# Substitutions in a nanobody against a bacteriophage protein

The target is a bacteriophage protein from Acetobacteraceae, or possibly one domain of it.

Target sequence: MIVKTGQTFIFHATIRSRNGALVDLANYVVSSQVRDALGNQVATLNSRLPAGRPGIVNLWSETGTADWPVGRLFCDLQFVRPDGVIQFTETFSIIVAAPITRPGATS

Starting nanobody sequence: EVQLVESGGGLVRAGGSLRLSCAASLRSPTLRILLMGWFRQDPGKEREFVAAIKWSDGSTSYPDSVKGRFTISKDNARNAVYLQMNNLKPEDTAVYYCAVNVLDTRPFKITRYWGQGTQVTVSS

Computed backbone of the complex, before any changes:
């Protein structure tokens, strides 16, 4: 996915098992971090499991993206099942670019 | 590190009630409780999930074998969970273990810890 620095960063993830079935995430604990290629932490994402939406995780950055480094960043989701088992999604990339239009330009 | 101390086990007649307690001692300010719960085990068998409570919102999970009879609750100030066990049956006899999943924020890592266990015996 692509984001420009200062852009609102919000998305949803659909979680499927290896067989393609939606995973019921009721009562799972979800966490997510964004890191650069050297493993330096860039952000911790906020997450929410929307009621009545099996397999859906809403994710966003509360602190925004203004200080995110330009380049390729990496992210995954980590889960704790109600029985305590720890699981991860596959890693995905976030491509960060600087905006051409400067923030605060007069309308 | 995390230490768990269970209490409240004992001998009870079938149909009776017990309340188990478990308190977590978090040694570092970088530790956060994510999920806390109870398992039980008969000798020679695998541990069976009994109850869990999500620390952030208090949502609870139970297998069908105890649903409606057991209730988990938490006390945030004490880092403790309680298992209220009602209408106990002889098949509920087991060692009950407290468990916790803890996030360490430096470095970012989730680890599960176990208590030493408390015996619950239900006589017919």
């Amino acid at each position: 996915m692509i984001v420009k620095t200062g852009q609102t960063f919000i998305f949803h993830a659909t979680i499927r098992s290896r067989n393609g079935a939606l995973v019921d995430l009721a009562n799972y604990v979800v966490s997510s971090q964004v890191r650069d290629a050297l493993g330096n932490q860039v952000a911790t994402l906020n997450s929410r499991l929307p009621a009545g939406r099996p397999g859906i995780v809403n994710l966003w950055s509360e602190t925004g993206t203004a200080d995110w480094p330009v380049g390729r960043l990496f992210c995954d989701l980590q889960f704790v099942r109600p029985d305590g088992v720890i699981q991860f999604t596959e890693t995905f990339s976030i491509i960060v670019a600087a905006p051409i239009t400067r923030p605060g330009a007069t309308s | 590190e995390v230490q768990l101390v269970e209490s409240g086990g004992g001998l009870v007649r079938a149909g009776g009630s017990l309340r188990l307690s478990c308190a977590a001692s978090l040694r570092s300010p970088t530790l956060r409780i994510l999920l806390m719960g109870w398992f039980r085990q008969d000798p020679g068998k695998e541990r069976e999930f009994v109850a869990a409570i999500k620390w952030s919102d208090g949502s609870t999970s139970y297998p069908d074998s105890v649903k409606g009879r057991f209730t988990i609750s938490k006390d945030n100030a004490r880092n403790a969970v309680y298992l209220q066990m009602n209408n106990l049956k002889p098949e509920d006899t087991a060692v009950y273990y407290c468990a916790v999943n803890v996030l360490d924020t430096r470095p970012f890592k989730i680890t599960r810890y176990w208590g030493q266990g408390t015996q619950v015996t239900v006589s017919s």

The target's site combines strand residues, including Val29, Gln33, Gln78, Val80, Gly84 and Ile86, with loop residues such as Asn27, Pro82 and Asp83. The nanobody meets it with all three complementarity-determining regions (CDRs) and part of its framework. Residues are numbered sequentially along each chain, without an antibody numbering scheme.

All structures and binding effects here are computed, and however reasonable they look, none has been measured. Each mutant is made from the best design so far and compared with it.

1. Ile110→Thr alters a CDR3 residue that packs against the target's Gln78, Val80 and Ile86. The mutant is predicted to bind better and becomes the best design so far. Threonine gives up Val80, keeps Ile86 and hydrogen-bonds to Gln78. A side chain with both a hydroxyl and a methyl probably suits this partly polar, partly nonpolar patch.

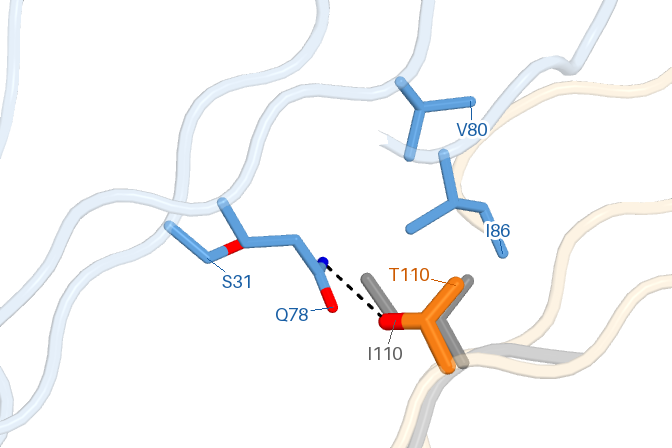
Ile110→Thr beside the target's Gln78, Val80 and Ile86, with the old side chain in gray, the new one in orange and target residues in blue. These views use one predicted model apiece and draw its polar contacts as dashes; the discussion ignores those that don't recur across predictions.

2. Arg112→Lys changes a CDR3 residue that hydrogen-bonds to the backbone of the target's Asp83 and rests on Gly84. This is predicted to diminish binding sharply, so arginine stays. The mutant cannot be placed reliably on the target. Lysine keeps the positive charge, which suggests that arginine's flat, hydrogen-bonding guanidinium group matters beyond its charge.

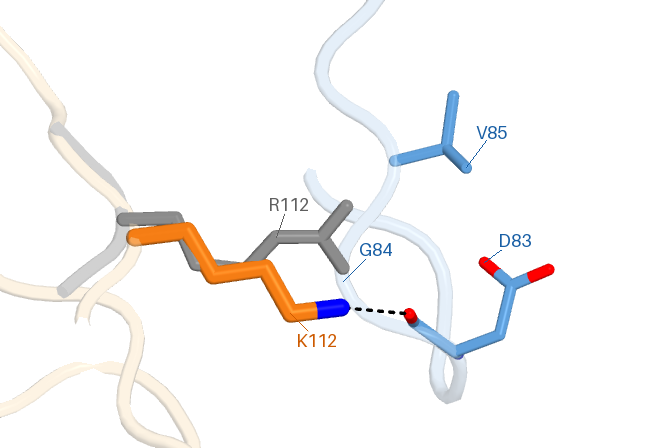
Arg112→Lys near the target's Asp83, Gly84 and Val85.

3. Thr60→Ile falls in CDR2, where threonine hydrogen-bonds through its own backbone to the target's Asn27. Predicted binding is essentially unchanged, and the substitution is not kept. The backbone bond survives, as it needs no particular side chain. The nanobody's neighboring Ser59 trades its hydrogen bond to Asn27 for packing.

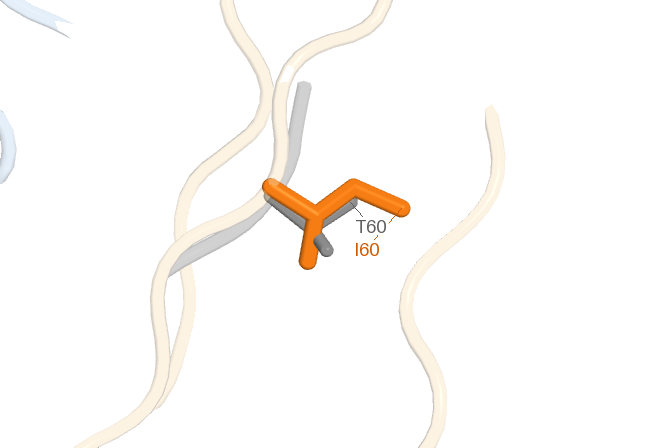
Thr60→Ile, with no target residue near enough to be drawn.

4. Ser59→Phe replaces that CDR2 serine, which in the best design so far hydrogen-bonds to the target's Asn27. The mutant is expected to be a weaker binder and is set aside. Its binding geometry is uncertain, but a large aromatic ring may fit poorly beside this polar loop residue.

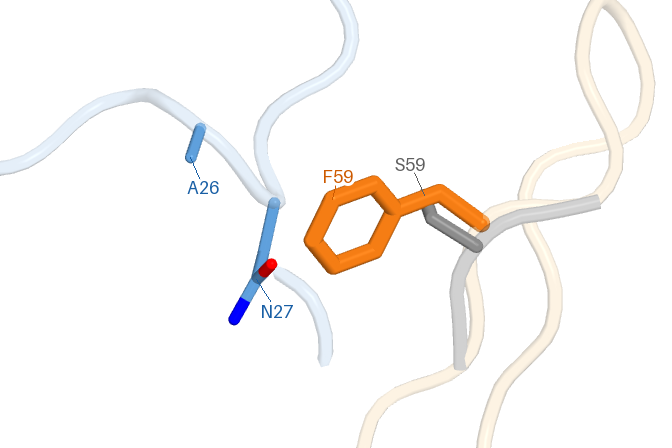
Ser59→Phe near the target's Ala26 and Asn27.

5. Leu35→Ile rearranges a CDR1 side chain that packs on the target's Pro82. It is predicted to stabilize the complex and is carried forward. Isoleucine still touches Pro82 and also reaches Val29 and Val80. Branching closer to the backbone seems to fit the same hydrophobic bulk more snugly against the valines.

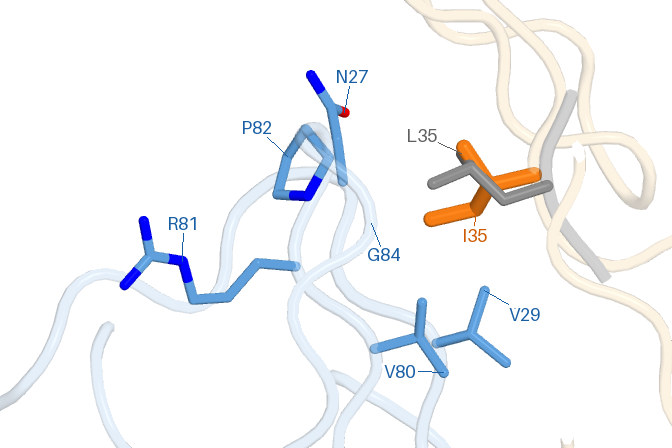
Leu35→Ile with the target's Val29, Val80 and Pro82.

6. Ser61→Arg swaps out a CDR2 serine that hydrogen-bonds to the target's Asn27 and lies against Pro82. The mutant is predicted to bind far worse and is dropped. No dependable model of the complex emerges. Arginine can donate hydrogen bonds, but it is probably too long for the space between these target loops.

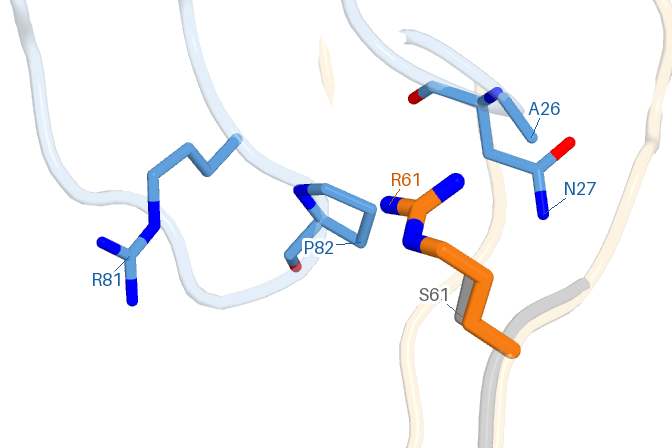
Ser61→Arg, laid onto the earlier design's pose, near the target's Asn27, Arg81 and Pro82.

7. Thr110→Ser removes a methyl from the CDR3 residue that hydrogen-bonds to the target's Gln78 and packs on Ile86. A much weaker binder is expected, and threonine remains. The new contacts cannot be trusted. Both isoleucine and threonine fare better here, so a branched side chain able to pack on Ile86 may matter more than the hydroxyl.

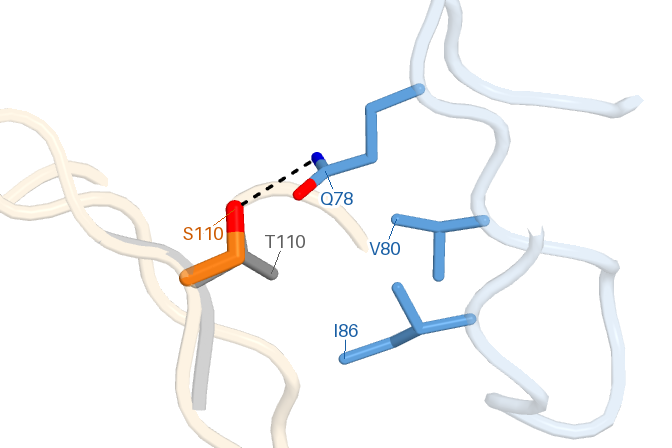
Thr110→Ser beside the target's Gln78, Val80 and Ile86.

8. Ser61→Leu puts a hydrophobic residue where the CDR2 serine meets the target's Asn27 and Pro82. This is predicted to destabilize the complex severely and is discarded. The mutant's position on the target is unresolved. Leucine could in principle pack against proline, but it adds bulk and cannot replace serine's hydrogen bond.

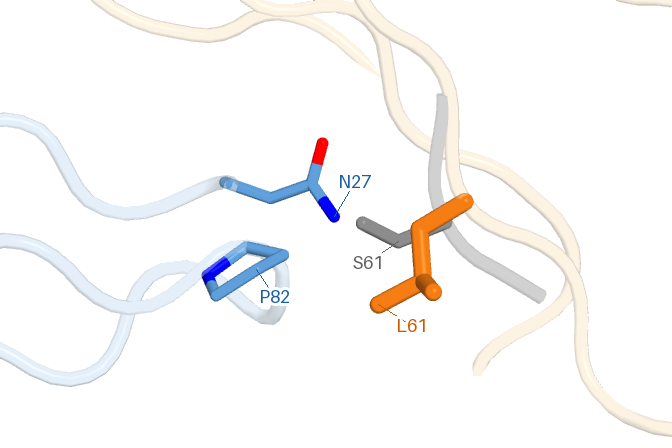
Ser61→Leu near the target's Asn27 and Pro82.

9. Arg112→Asp reverses the charge of the CDR3 residue that contacts the target's Asp83 backbone and Gly84. The mutant is predicted to bind much worse and goes no further. It has no credible docked arrangement. Aspartate may be repelled by Asp83, though the lysine result suggests that losing the guanidinium group is damaging enough.

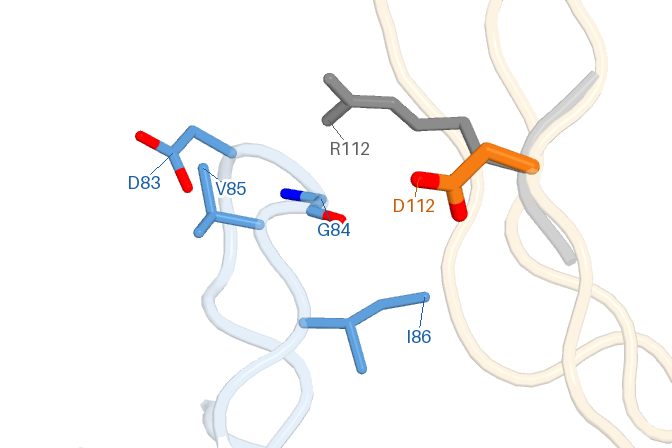
Arg112→Asp, overlaid on the earlier design's pose, near the target's Asp83, Gly84 and Ile86.

10. Ser61→Ile brings a side chain branched near the backbone to serine's place by the target's Asn27 and Pro82. It is predicted to diminish binding greatly, so serine is retained. The interface cannot be modelled with confidence. Arginine, leucine and isoleucine all exceed serine in size, pointing to limited room, a need for the hydroxyl, or both.

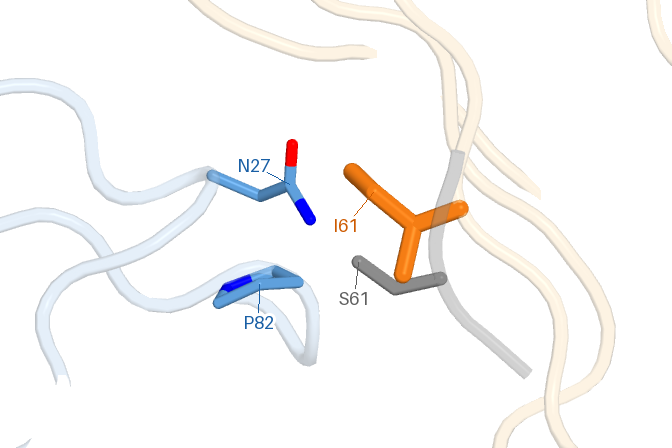
Ser61→Ile near the target's Asn27 and Pro82.

11. Ala52→Ser adds a hydroxyl to a CDR2 residue that packs on the target's Pro82. The substitution is predicted to boost binding and joins the best design so far. Serine hydrogen-bonds to the backbone of Pro82, while the nanobody's Ile35 and Ser61 lose their packing on that proline. The new bond, gained with little added bulk, apparently outweighs those losses.

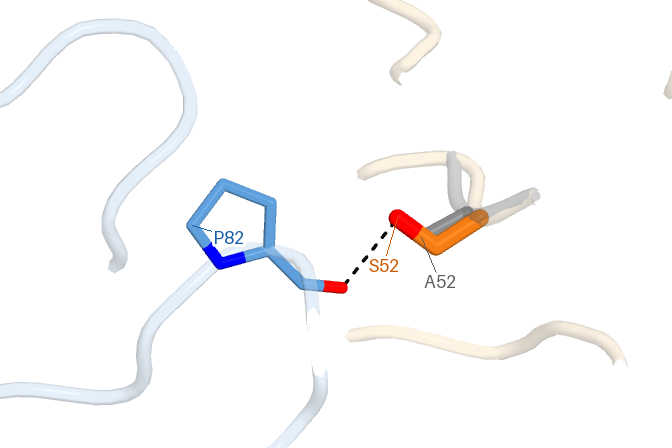
Ala52→Ser beside the target's Pro82.

12. Arg112→Val places a short hydrophobic side chain in CDR3, where arginine reaches the target's Asp83 backbone and Gly84. The mutant is expected to be a far weaker binder and is not adopted. How it would sit is unclear, but valine has neither the length nor a side-chain donor to reproduce arginine's bond.

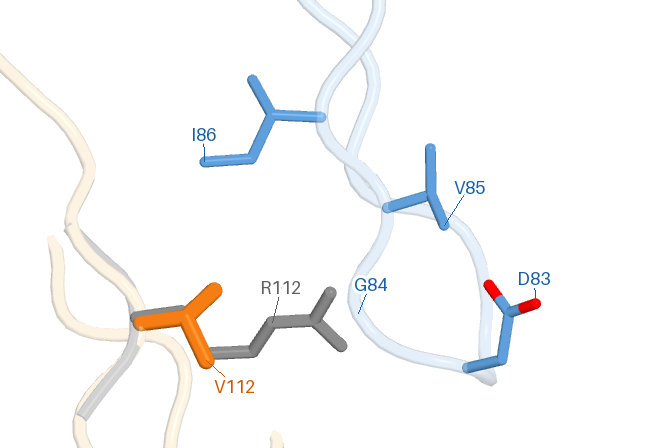
Arg112→Val, superimposed on the earlier design's pose, near the target's Asp83, Gly84 and Ile86.

13. Arg112→Thr offers a short polar side chain in place of the same contacts with the target's Asp83 and Gly84. It is predicted to destabilize the complex greatly, and arginine stays. No reliable binding mode is found. With lysine, aspartate and valine also faring badly, the position appears to need arginine's combination of reach and shape.

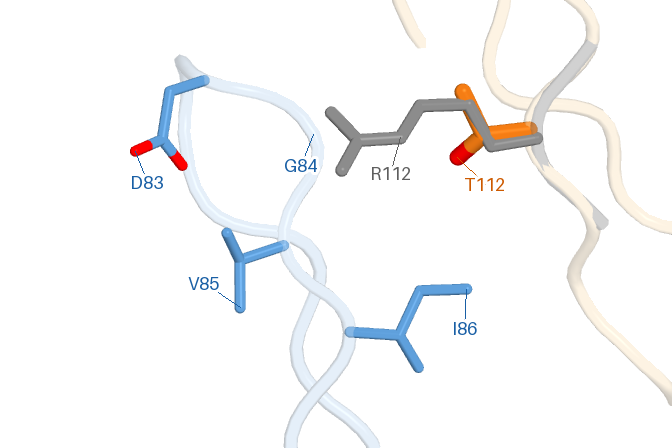
Arg112→Thr, set on the earlier design's pose, near the target's Asp83, Gly84 and Ile86.

14. Ser59→Gly removes the CDR2 side chain that hydrogen-bonds to the target's Asn27. This mutant is predicted to bind better and becomes the best design so far. Glycine only grazes Asn27, so the contacts do not explain the gain. Given the phenylalanine result, the loop may prefer minimal bulk or a freer backbone here.

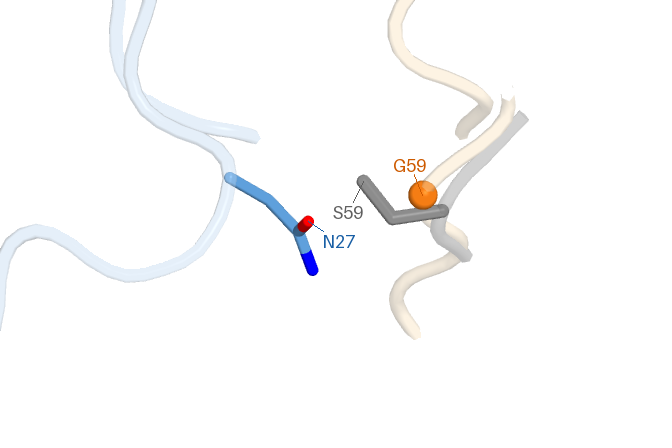
Ser59→Gly beside the target's Asn27.

15. Phe108→Leu changes a CDR3 residue whose ring now lies against the target's Ser31 and Gln33. The substitution is predicted to diminish binding and is left out. Leucine keeps Gln33 but loses Ser31, probably because it covers less of the strand than a broad, flat ring does.

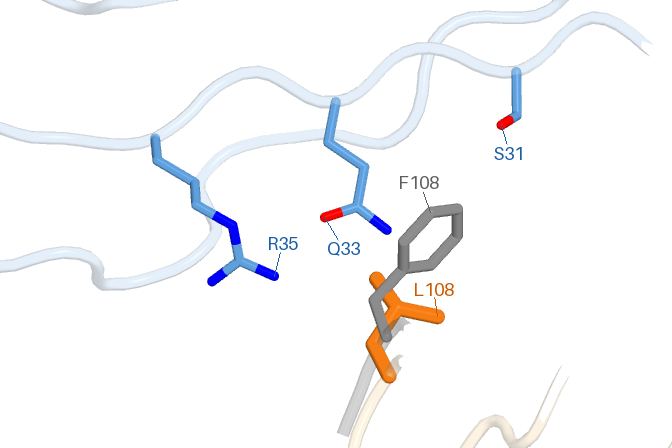
Phe108→Leu with the target's Ser31, Gln33 and Arg35.

16. Ser52→Phe replaces the CDR2 serine that hydrogen-bonds to the backbone of the target's Pro82. The mutant is predicted to bind far worse, so serine is kept. Its placement is too uncertain to read contacts from. Alanine and serine are both accommodated, which suggests that the ring crowds the target's loop as well as forfeiting the bond.

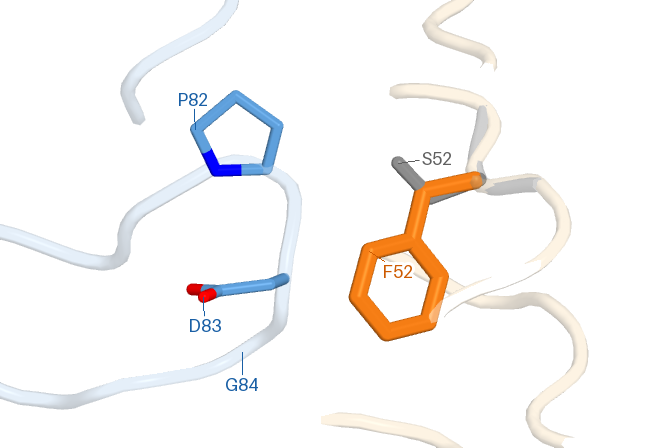
Ser52→Phe, laid onto the earlier design's pose, near the target's Pro82, Asp83 and Gly84.

The best design overall carries Leu35→Ile/Ala52→Ser/Ser59→Gly/Ile110→Thr. It is predicted to bind far better than the starting nanobody, although its modelled interface is only moderately certain.

Final nanobody sequence: EVQLVESGGGLVRAGGSLRLSCAASLRSPTLRILIMGWFRQDPGKEREFVASIKWSDGGTSYPDSVKGRFTISKDNARNAVYLQMNNLKPEDTAVYYCAVNVLDTRPFKTTRYWGQGTQVTVSS

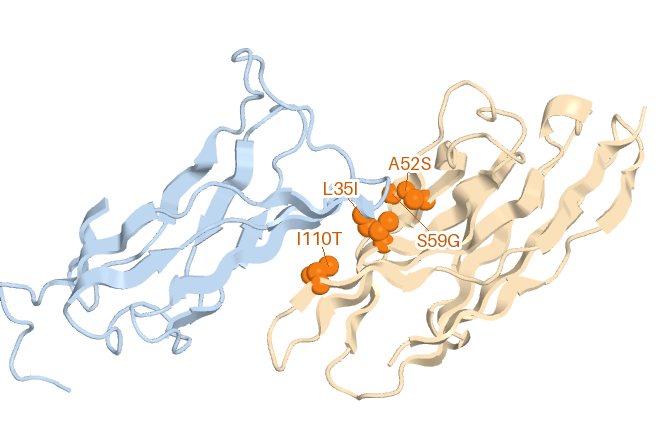
The whole final complex, with the target in pale blue, the nanobody in pale orange and the side chains that differ from the start as orange spheres.

Around the target's Pro82, Asp83 and Gly84, the predictions favor hydrogen bonds to the backbone. The nanobody supplies these through a small serine at 52 and an arginine at 112, which in the final model bonds to both Asp83 and Gly84. Its Asn101, Phe39 and Phe49 also contact this stretch, but their importance is untested.

On the target's strands, the predictions favor closely fitted shapes: isoleucine at nanobody position 35 against Val29 and Val80, an aromatic ring at 108 over Ser31 and Gln33, and threonine at 110 to combine a bond to Gln78 with packing on Ile86. Near the target's Asn27 they favor small residues, glycine at 59 and serine at 61, while position 60 binds through its backbone and accepts threonine or isoleucine.

The changes to avoid, by these predictions, are bulky side chains at nanobody positions 52, 59 and 61, trimming Phe108 to leucine or Thr110 to serine, and replacing Arg112, even with lysine.